# Design review: a helical minibinder against a PepSY-like protein

The target was a putative beta-lactamase-inhibitor-like PepSY-like domain-containing protein from Sphingobacteriaceae.

Target sequence: MKSIKTTAAILIAASTAITVMAQRSIQIPPAVKASFVKAYPAVKVVKWEKEKGDFEAGFKQGRTQMSATFKADGNQLEAETGISATALPASVIAYIKEHYKSAAIKEAAKITKTATGEVNYEAEVKGRDLLFDGAGKFIKIAKD

Starting binder sequence: SFSKEEIRKMMIDMIDDMIDILLSMEENLKKNLDPKDPKVKKAIEILDTRIDELFEMIKGLDQ

The two are predicted to dock like this:
């Protein structure tokens, strides 16, 4: 099963002024808009995507790339925050160095499940997204 | 003689080298050929599948 987080990260990274304008055909439920505005009141530019009944907002807070995923009833499922590679847990960095000799971490993200506070980390290495749990243990490769 | 851990690291290093080779081949195809050509697109897809499998092999050696 493809991760909603992976899809959101790709769409946000590709999100330009053109991509924001291409969202005009997506009907966003009022409950989702209300929840988004309550959670992120300062955000003015949002790219919306719909996936399997869920709604994903791609946006920036300051210079930080972010996404938030909502159910149609407005319940927020998760938030993803772009982070620097140096903000990854030491165990994540150690895993990557041990398994991939000359690997650069191109992008990194912290993913928080809204209902539980459960944290995951994601790091892009050699064109693949590696997923780690909150303790920094490797889980799987997230497929594009 | 090599320890079990040394053998594991040697296998991981070899698989990582294979990943780099396949990524280089993929980059070459994208640079030197038309990526919209169906034959080139198929070759890139095959390389992507093999790269994904190699990543999973490295994960499997972490047991």
């Amino acid at each position: 099963m493809k991760s909603i987080k992976t899809t959101a990260a790709i769409l946000i990274a590709a999100s330009t002024a053109i991509t924001v304008m291409a969202q005009r055909s997506i009907q966003i439920p009022p409950a989702v808009k209300a929840s988004f505005v309550k959670a992120y009141p300062a955000v003015k530019v949002v790219k919306w995507e719909k996936e399997k009944g869920d709604f994903e907002a791609g946006f920036k807070q300051g210079r930080t790339q972010m996404s938030a995923t909502f159910k149609a009833d407005g319940n927020q499922l998760e938030a993803e925050t772009g982070i620097s590679a140096t903000a990854l847990p030491a165990s994540v960095i150690a895993y990557i160095k041990e398994h991939y000799k000359s690997a650069a971490i191109k992008e990194a993200a912290k993913i928080t499940k809204t209902a539980t506070g459960e944290v995951n980390y994601e790091a892009e290495v050699k064109g693949r997204d590696l997923l780690f749990d909150g303790a920094g243990k490797f889980i799987k490769i997230a497929k594009d | 003689s090599f320890s079990k851990e040394e053998i594991r690291k040697m296998m991981i290093d070899m698989i990582d080298d294979m990943i780099d080779i396949l990524l280089s081949m993929e980059e070459n195809l994208k640079k030197n050929l038309d990526p919209k050509d169906p034959k080139v697109k198929k070759a890139i897809e095959i390389l992507d599948t093999r790269i994904d499998e190699l990543f999973e092999m490295i994960k499997g050696l972490d047991q």

The site combined a target helix (Tyr95, Glu98, His99), loop residues (Tyr100, Lys101, Lys126, Phe138) and strand residues (Val125, Arg128, Leu130, Ile141). The 63-residue binder initially laid its first helix along Glu98 to Lys101 and Lys126, while its second ran from Arg128 past Tyr100 to His99. All structures and outcomes here were computed, and none was measured. Each variant was built on and compared with the baseline, the best design up to that point.

## Tyr8, Asp23 and Trp52

Tyrosine in place of Arg8, aspartate in place of Leu23 and tryptophan in place of Asp52 were predicted to diminish binding sharply. Arg8 and Asp52 had formed salt bridges with target Glu98 and Arg128, and Leu23 had rested against target Lys126. The variant could not be placed reliably, and no single mutation could be blamed.

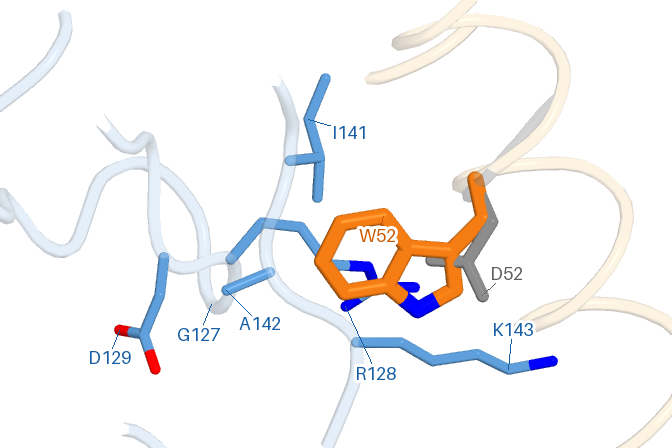
Tryptophan (orange) in place of Asp52 (gray), overlaid on the baseline pose, with target residues including Arg128 and Ile141 in blue. Throughout, dashed lines are the polar contacts of just the one model drawn; the text goes by what most predictions agree on, which may be fewer bonds.

## Val5, Asn16 and Gln45

Valine in place of Glu5, asparagine in place of Asp16 and glutamine in place of Glu45 were expected to enhance affinity, and all three entered the baseline. Glu5 had sat near target Glu98, so valine may have relieved charge repulsion without making a contact itself. Asn16 gave up a salt bridge to target Lys126, shifted its hydrogen bond from the backbone of Lys101 to that of His99, and lay against Tyr100 and Lys101. Position 45 had no lasting contact either way. The three contributions were not separated.

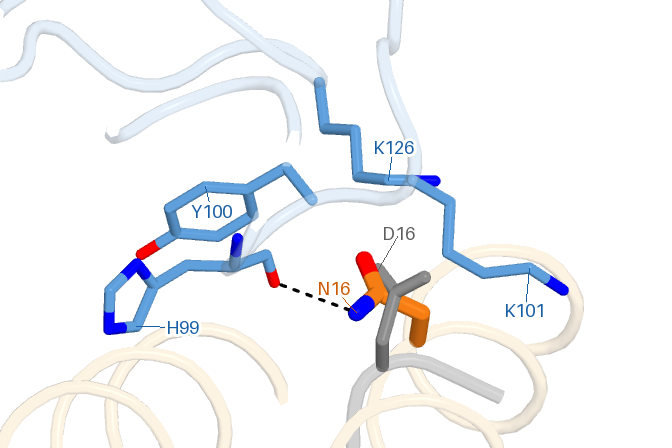
Asparagine in place of Asp16, beside target His99, Tyr100, Lys101 and Lys126.

## Gln56

Glutamine in place of Glu56 left predicted binding about the same and was not kept. Both side chains only grazed target Ile141, so the charge probably mattered little.

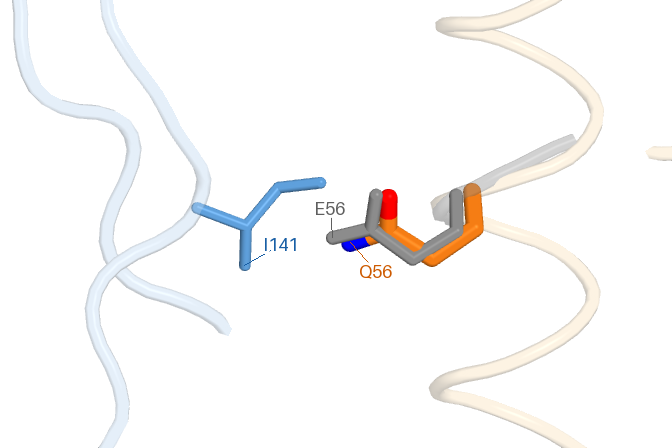
Glutamine in place of Glu56, near target Ile141.

## Gln48 and Asn52

Glutamine in place of Asp48 with asparagine in place of Asp52 was expected to reduce affinity. Both aspartates, a turn apart on the second helix, had formed salt bridges with target Arg128. Asn52 still hydrogen-bonded to it, but Gln48 hardly reached it, suggesting that neutral amides alone served this arginine poorly.

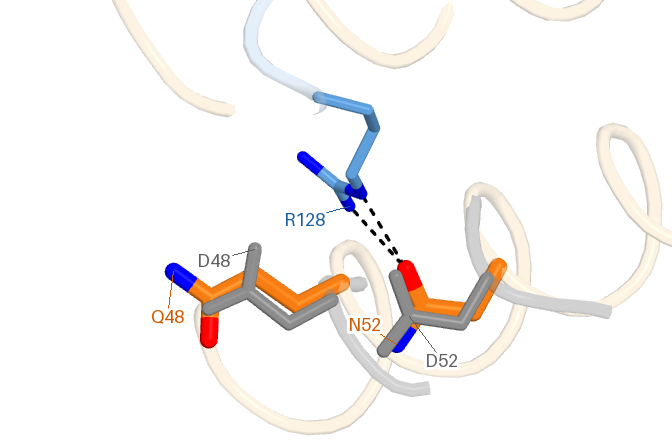
Glutamine and asparagine in place of Asp48 and Asp52, with target Arg128.

## Pro52

Proline in place of Asp52 was predicted to diminish binding greatly, and no dependable complex emerged. It removed a salt bridge to target Arg128 and, lacking a backbone amide hydrogen, may also have disrupted the middle of the second helix.

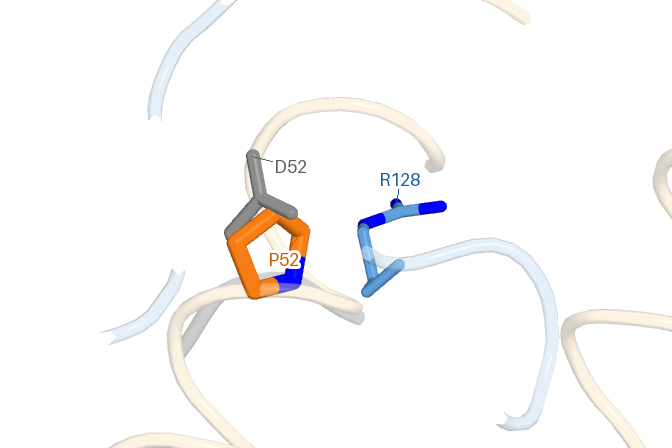
Proline in place of Asp52, overlaid on the baseline pose beside target Arg128.

## Tyr48 and Trp58

With tyrosine in place of Asp48 and tryptophan in place of Ile58, expected affinity fell steeply. Asp48 had paired with target Arg128, and Ile58 had nestled against target His99 and Tyr100. The large rings may not have fitted, but the pose was too uncertain to tell.

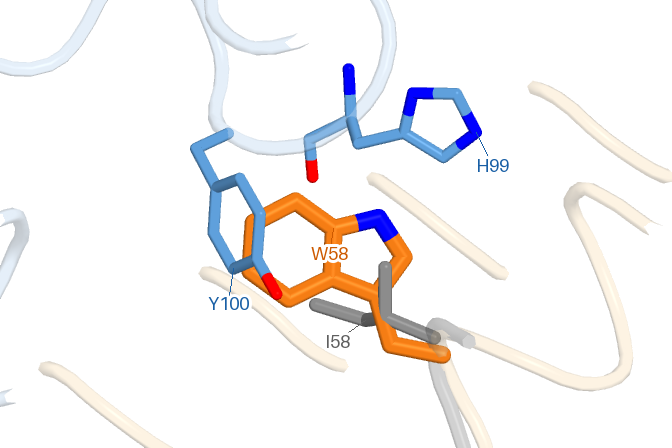
Tryptophan in place of Ile58, overlaid on the baseline pose beside target His99 and Tyr100.

## Thr8, Trp51 and Trp55

Threonine in place of Arg8, with tryptophan in place of both Ile51 and Phe55, was predicted to diminish binding severely. Arg8 had engaged target Glu98 and His99, Ile51 had leaned on Arg128, and Phe55 had filled a target pocket lined by Tyr100, Lys126, Arg128, Leu130 and Ile141. Crowding by neighbouring tryptophans was plausible, though no trustworthy pose showed it.

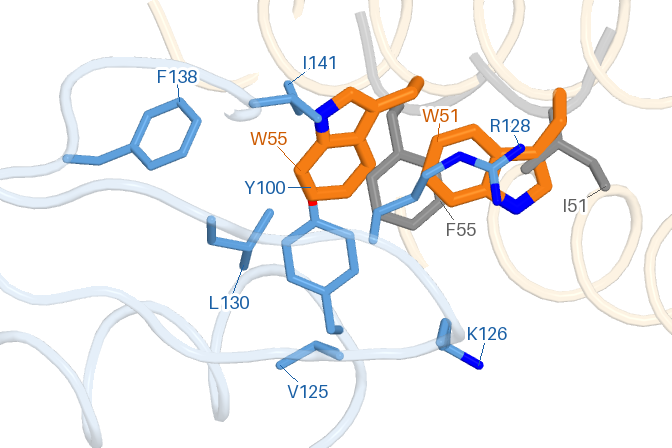
Tryptophans in place of Ile51 and Phe55, overlaid on the baseline pose near target Tyr100, Lys126 and Arg128.

## Glu13 and Asn48

Glutamate in place of Asp13 and asparagine in place of Asp48 made little difference to expected affinity, and the baseline stood. Position 13 still touched target Lys101. Asn48 kept the backbone hydrogen bond with target Arg128 and replaced the salt bridge with another hydrogen bond. The charge at 48 thus seemed dispensable while Asp52 remained.

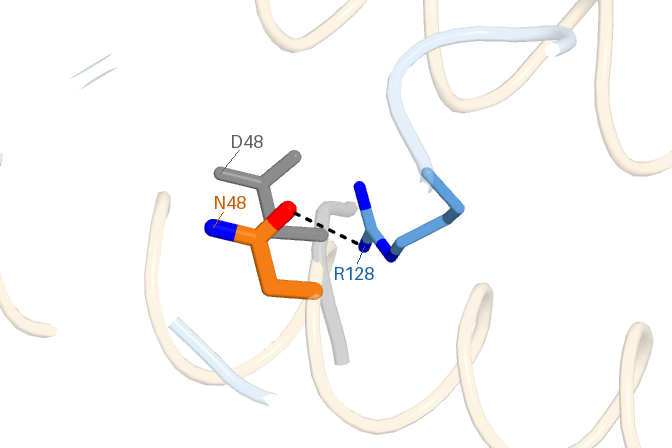
Asparagine in place of Asp48, with target Arg128.

## Pro59

Proline in place of Lys59 was predicted to boost binding and was carried forward. Like the lysine, it lay against target Phe138. Elsewhere, Asn16 gained a hydrogen bond to target Lys126, the Phe55 backbone gained one to Tyr100, and Glu56 settled against Ile141. Arg8 lost its salt bridge, Ile19 its contact with target Lys126, and Asp62 its hydrogen bond to Tyr95. So near the helix end, proline may have allowed a useful adjustment of the backbone.

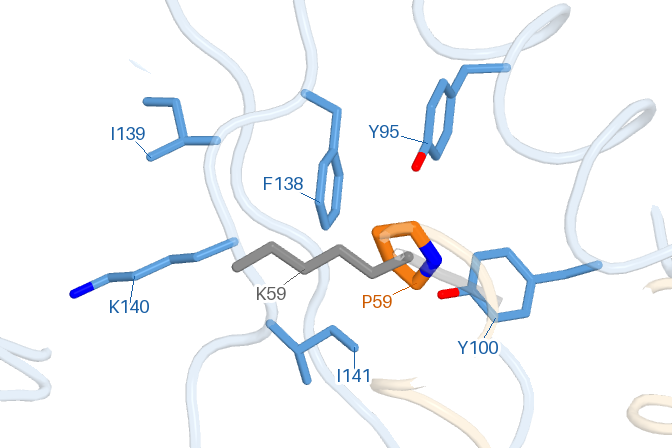
Proline in place of Lys59, near target Tyr95, Tyr100, Phe138 and Ile141.

## Gln12 and Ile55

Glutamine in place of Ile12 and isoleucine in place of Phe55 were expected to reduce affinity. Gln12 only brushed target His99, where Ile12 had packed, and Ile55 no longer reached target Lys126 or Leu130. Either loss of packing could have been responsible.

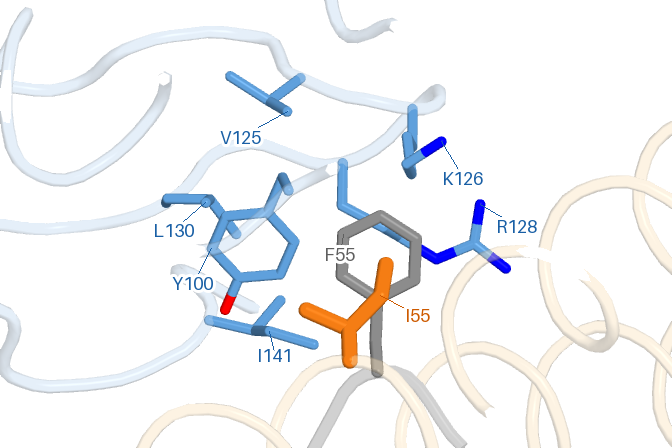
Isoleucine in place of Phe55, among target Tyr100, Lys126, Arg128 and Leu130.

## Met55 and Gln56

Methionine in place of Phe55 together with glutamine in place of Glu56 was expected to enhance affinity, giving a new baseline. Met55 kept the phenylalanine's contacts except target Leu130, and Gln56 stayed against target Ile141. Glutamine had been neutral alone, which pointed to methionine, although that test preceded Pro59. No added contact explained the gain; a flexible, unbranched chain may simply have fitted more comfortably.

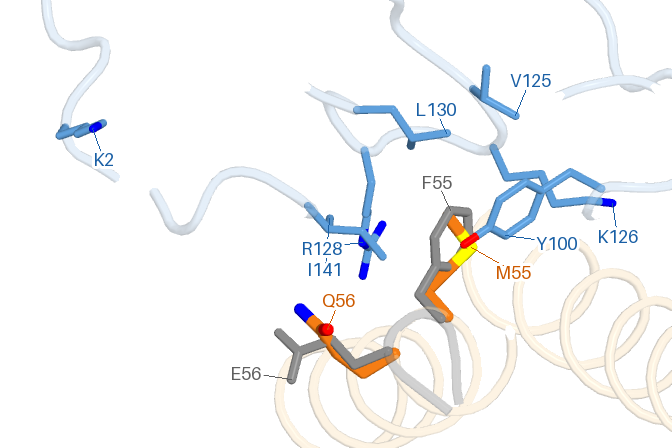
Methionine and glutamine in place of Phe55 and Glu56, with target Tyr100, Lys126, Arg128 and Ile141.

## Glu23 and Phe55

Glutamate in place of Leu23 and phenylalanine in place of Met55 were predicted to diminish binding markedly. Glu23 traded packing against target Lys126 for a salt bridge, and Phe55 added contacts with target Val125 and Leu130, so the contacts gave no obvious reason. An exposed ion pair may have been a poor substitute for covering the lysine's hydrocarbon stem, but the return to phenylalanine could also have contributed.

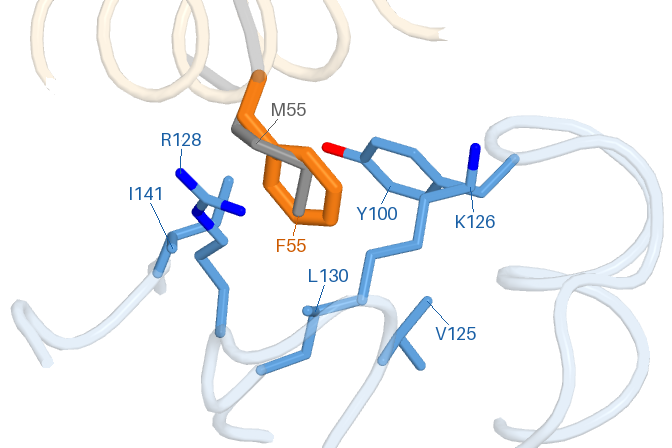
Phenylalanine in place of Met55, among target Tyr100, Val125, Arg128 and Leu130.

## Tyr17, Glu48 and Trp51

Tyrosine in place of Asp17, glutamate in place of Asp48 and tryptophan in place of Ile51 were expected to reduce affinity. Trp51 kept contact with target Arg128, spread onto Lys126 and Gly127, and hydrogen-bonded to the Lys126 backbone. However, Tyr17 lost the salt bridge to target Lys101, and the longer Glu48 scarcely met Arg128. Those losses may have outweighed the added packing.

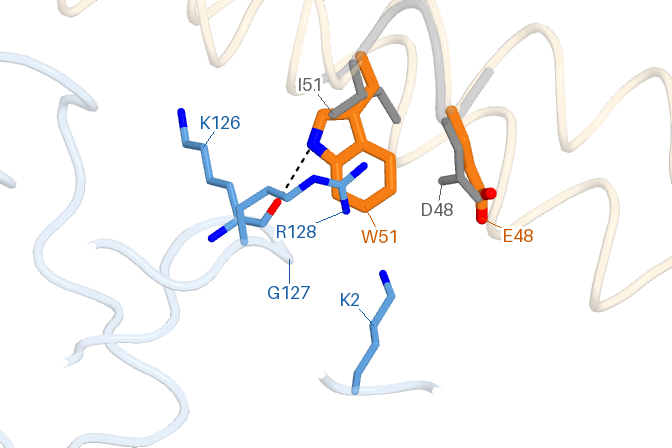
Tryptophan and glutamate in place of Ile51 and Asp48, beside target Lys126, Gly127 and Arg128.

## His12

Histidine in place of Ile12 was predicted to diminish binding. Both residues lay against target His99, and Asn16 even gained contacts, leaving the result unexplained. A nonpolar aliphatic group may cover that ring better than a polar one does.

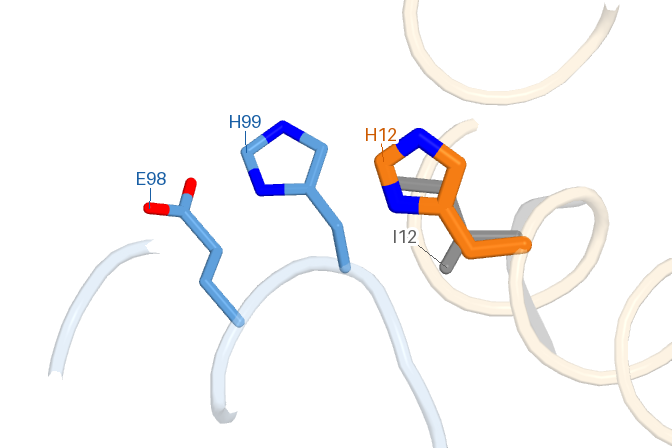
Histidine in place of Ile12, next to target Glu98 and His99.

## His12 and Leu55

Combining histidine in place of Ile12 with leucine in place of Met55 was expected to reduce affinity greatly. His12 still met target His99, but Leu55 lost target Lys126, Ile141 and the backbone hydrogen bond to Tyr100, while Ile51 came off Arg128. Since histidine alone had cost less, the shorter, branched leucine probably added to the damage.

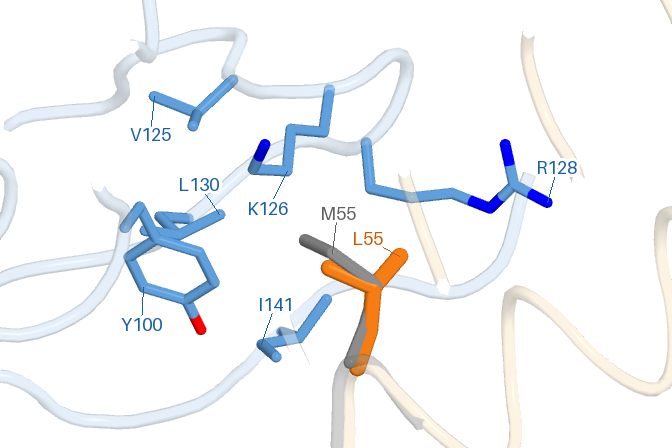
Leucine in place of Met55, among target Tyr100, Lys126, Arg128 and Ile141.

## His8 and Trp55

Histidine in place of Arg8 and tryptophan in place of Met55 were predicted to diminish binding strongly. Arg8 had by then only skimmed target Glu98 and His99, and His8 made no stable contact. Trp55 reached target Val125 and Leu130 but lost the backbone hydrogen bond to Tyr100. Its bulk may have displaced the helix, though it was not tested alone.

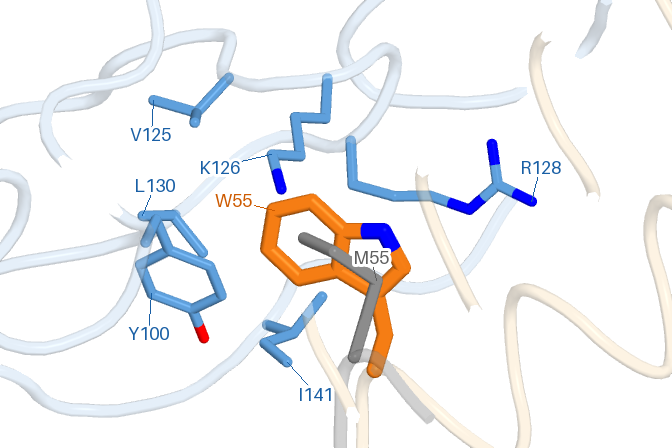
Tryptophan in place of Met55, among target Tyr100, Val125, Arg128 and Leu130.

## Tyr20

Tyrosine in place of Asp20 was expected to reduce affinity sharply. The aspartate, on the first helix, had formed a salt bridge with target Lys126, whereas tyrosine found no steady partner. As the sole mutation, it made a good case that this charge pair anchored the helix.

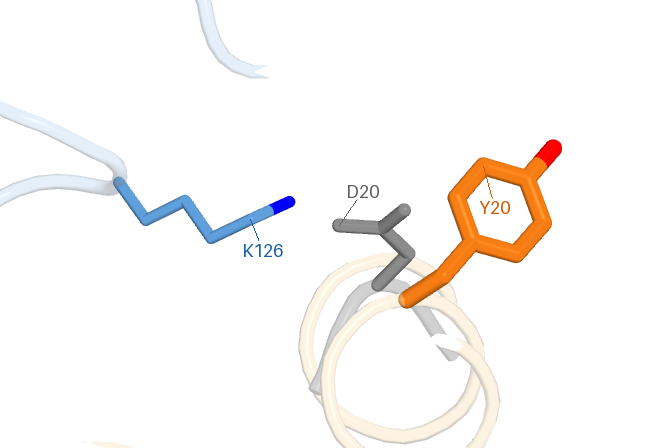
Tyrosine in place of Asp20, with target Lys126.

## The final design

The best design was the variant that introduced Met55 with Gln56, which also carried Val5, Asn16, Gln45 and Pro59. It was predicted to bind far better than the starting binder, with a confidently modelled interface.

Final binder sequence: SFSKVEIRKMMIDMINDMIDILLSMEENLKKNLDPKDPKVKKAIQILDTRIDELMQMIPGLDQ

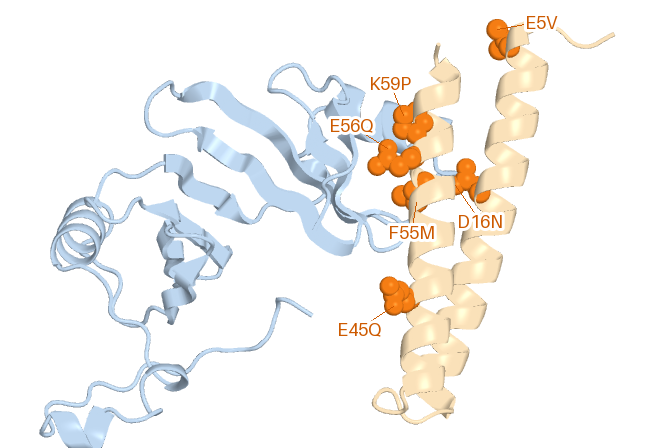
The final complex, with the target pale blue, the binder pale orange and the mutated side chains as orange spheres.

## What this target wants from a binder

The predictions favored acidic side chains facing the target's basic ones: Asp17 at Lys101, Asp20 at Lys126, and Asp48 and Asp52 at Arg128. Asp20 had the clearest support, while asparagine was tolerated at 48. Near target Glu98, a neutral binder residue at 5 was part of a favorable set.

Between these charges, they favored moderately sized nonpolar residues: Ile12 on target His99, Leu23 on Lys126, Ile51 on Arg128, and Ile58 on His99 and Tyr100. Designs with methionine at binder position 55, in the central pocket, fared best, and phenylalanine was workable. Asn16 and Asp62 supplied hydrogen bonds to target His99, with Gln56 against Ile141 and Pro59 against Phe138.

The predictions argued against replacing Asp20 with an aromatic, neutralizing both acids at target Arg128, making position 12 polar or putting proline at 52. Variants with isoleucine or leucine at 55, or tryptophan at any position tried, also did worse, though always alongside other mutations. Extra contacts alone did not reliably raise predicted affinity.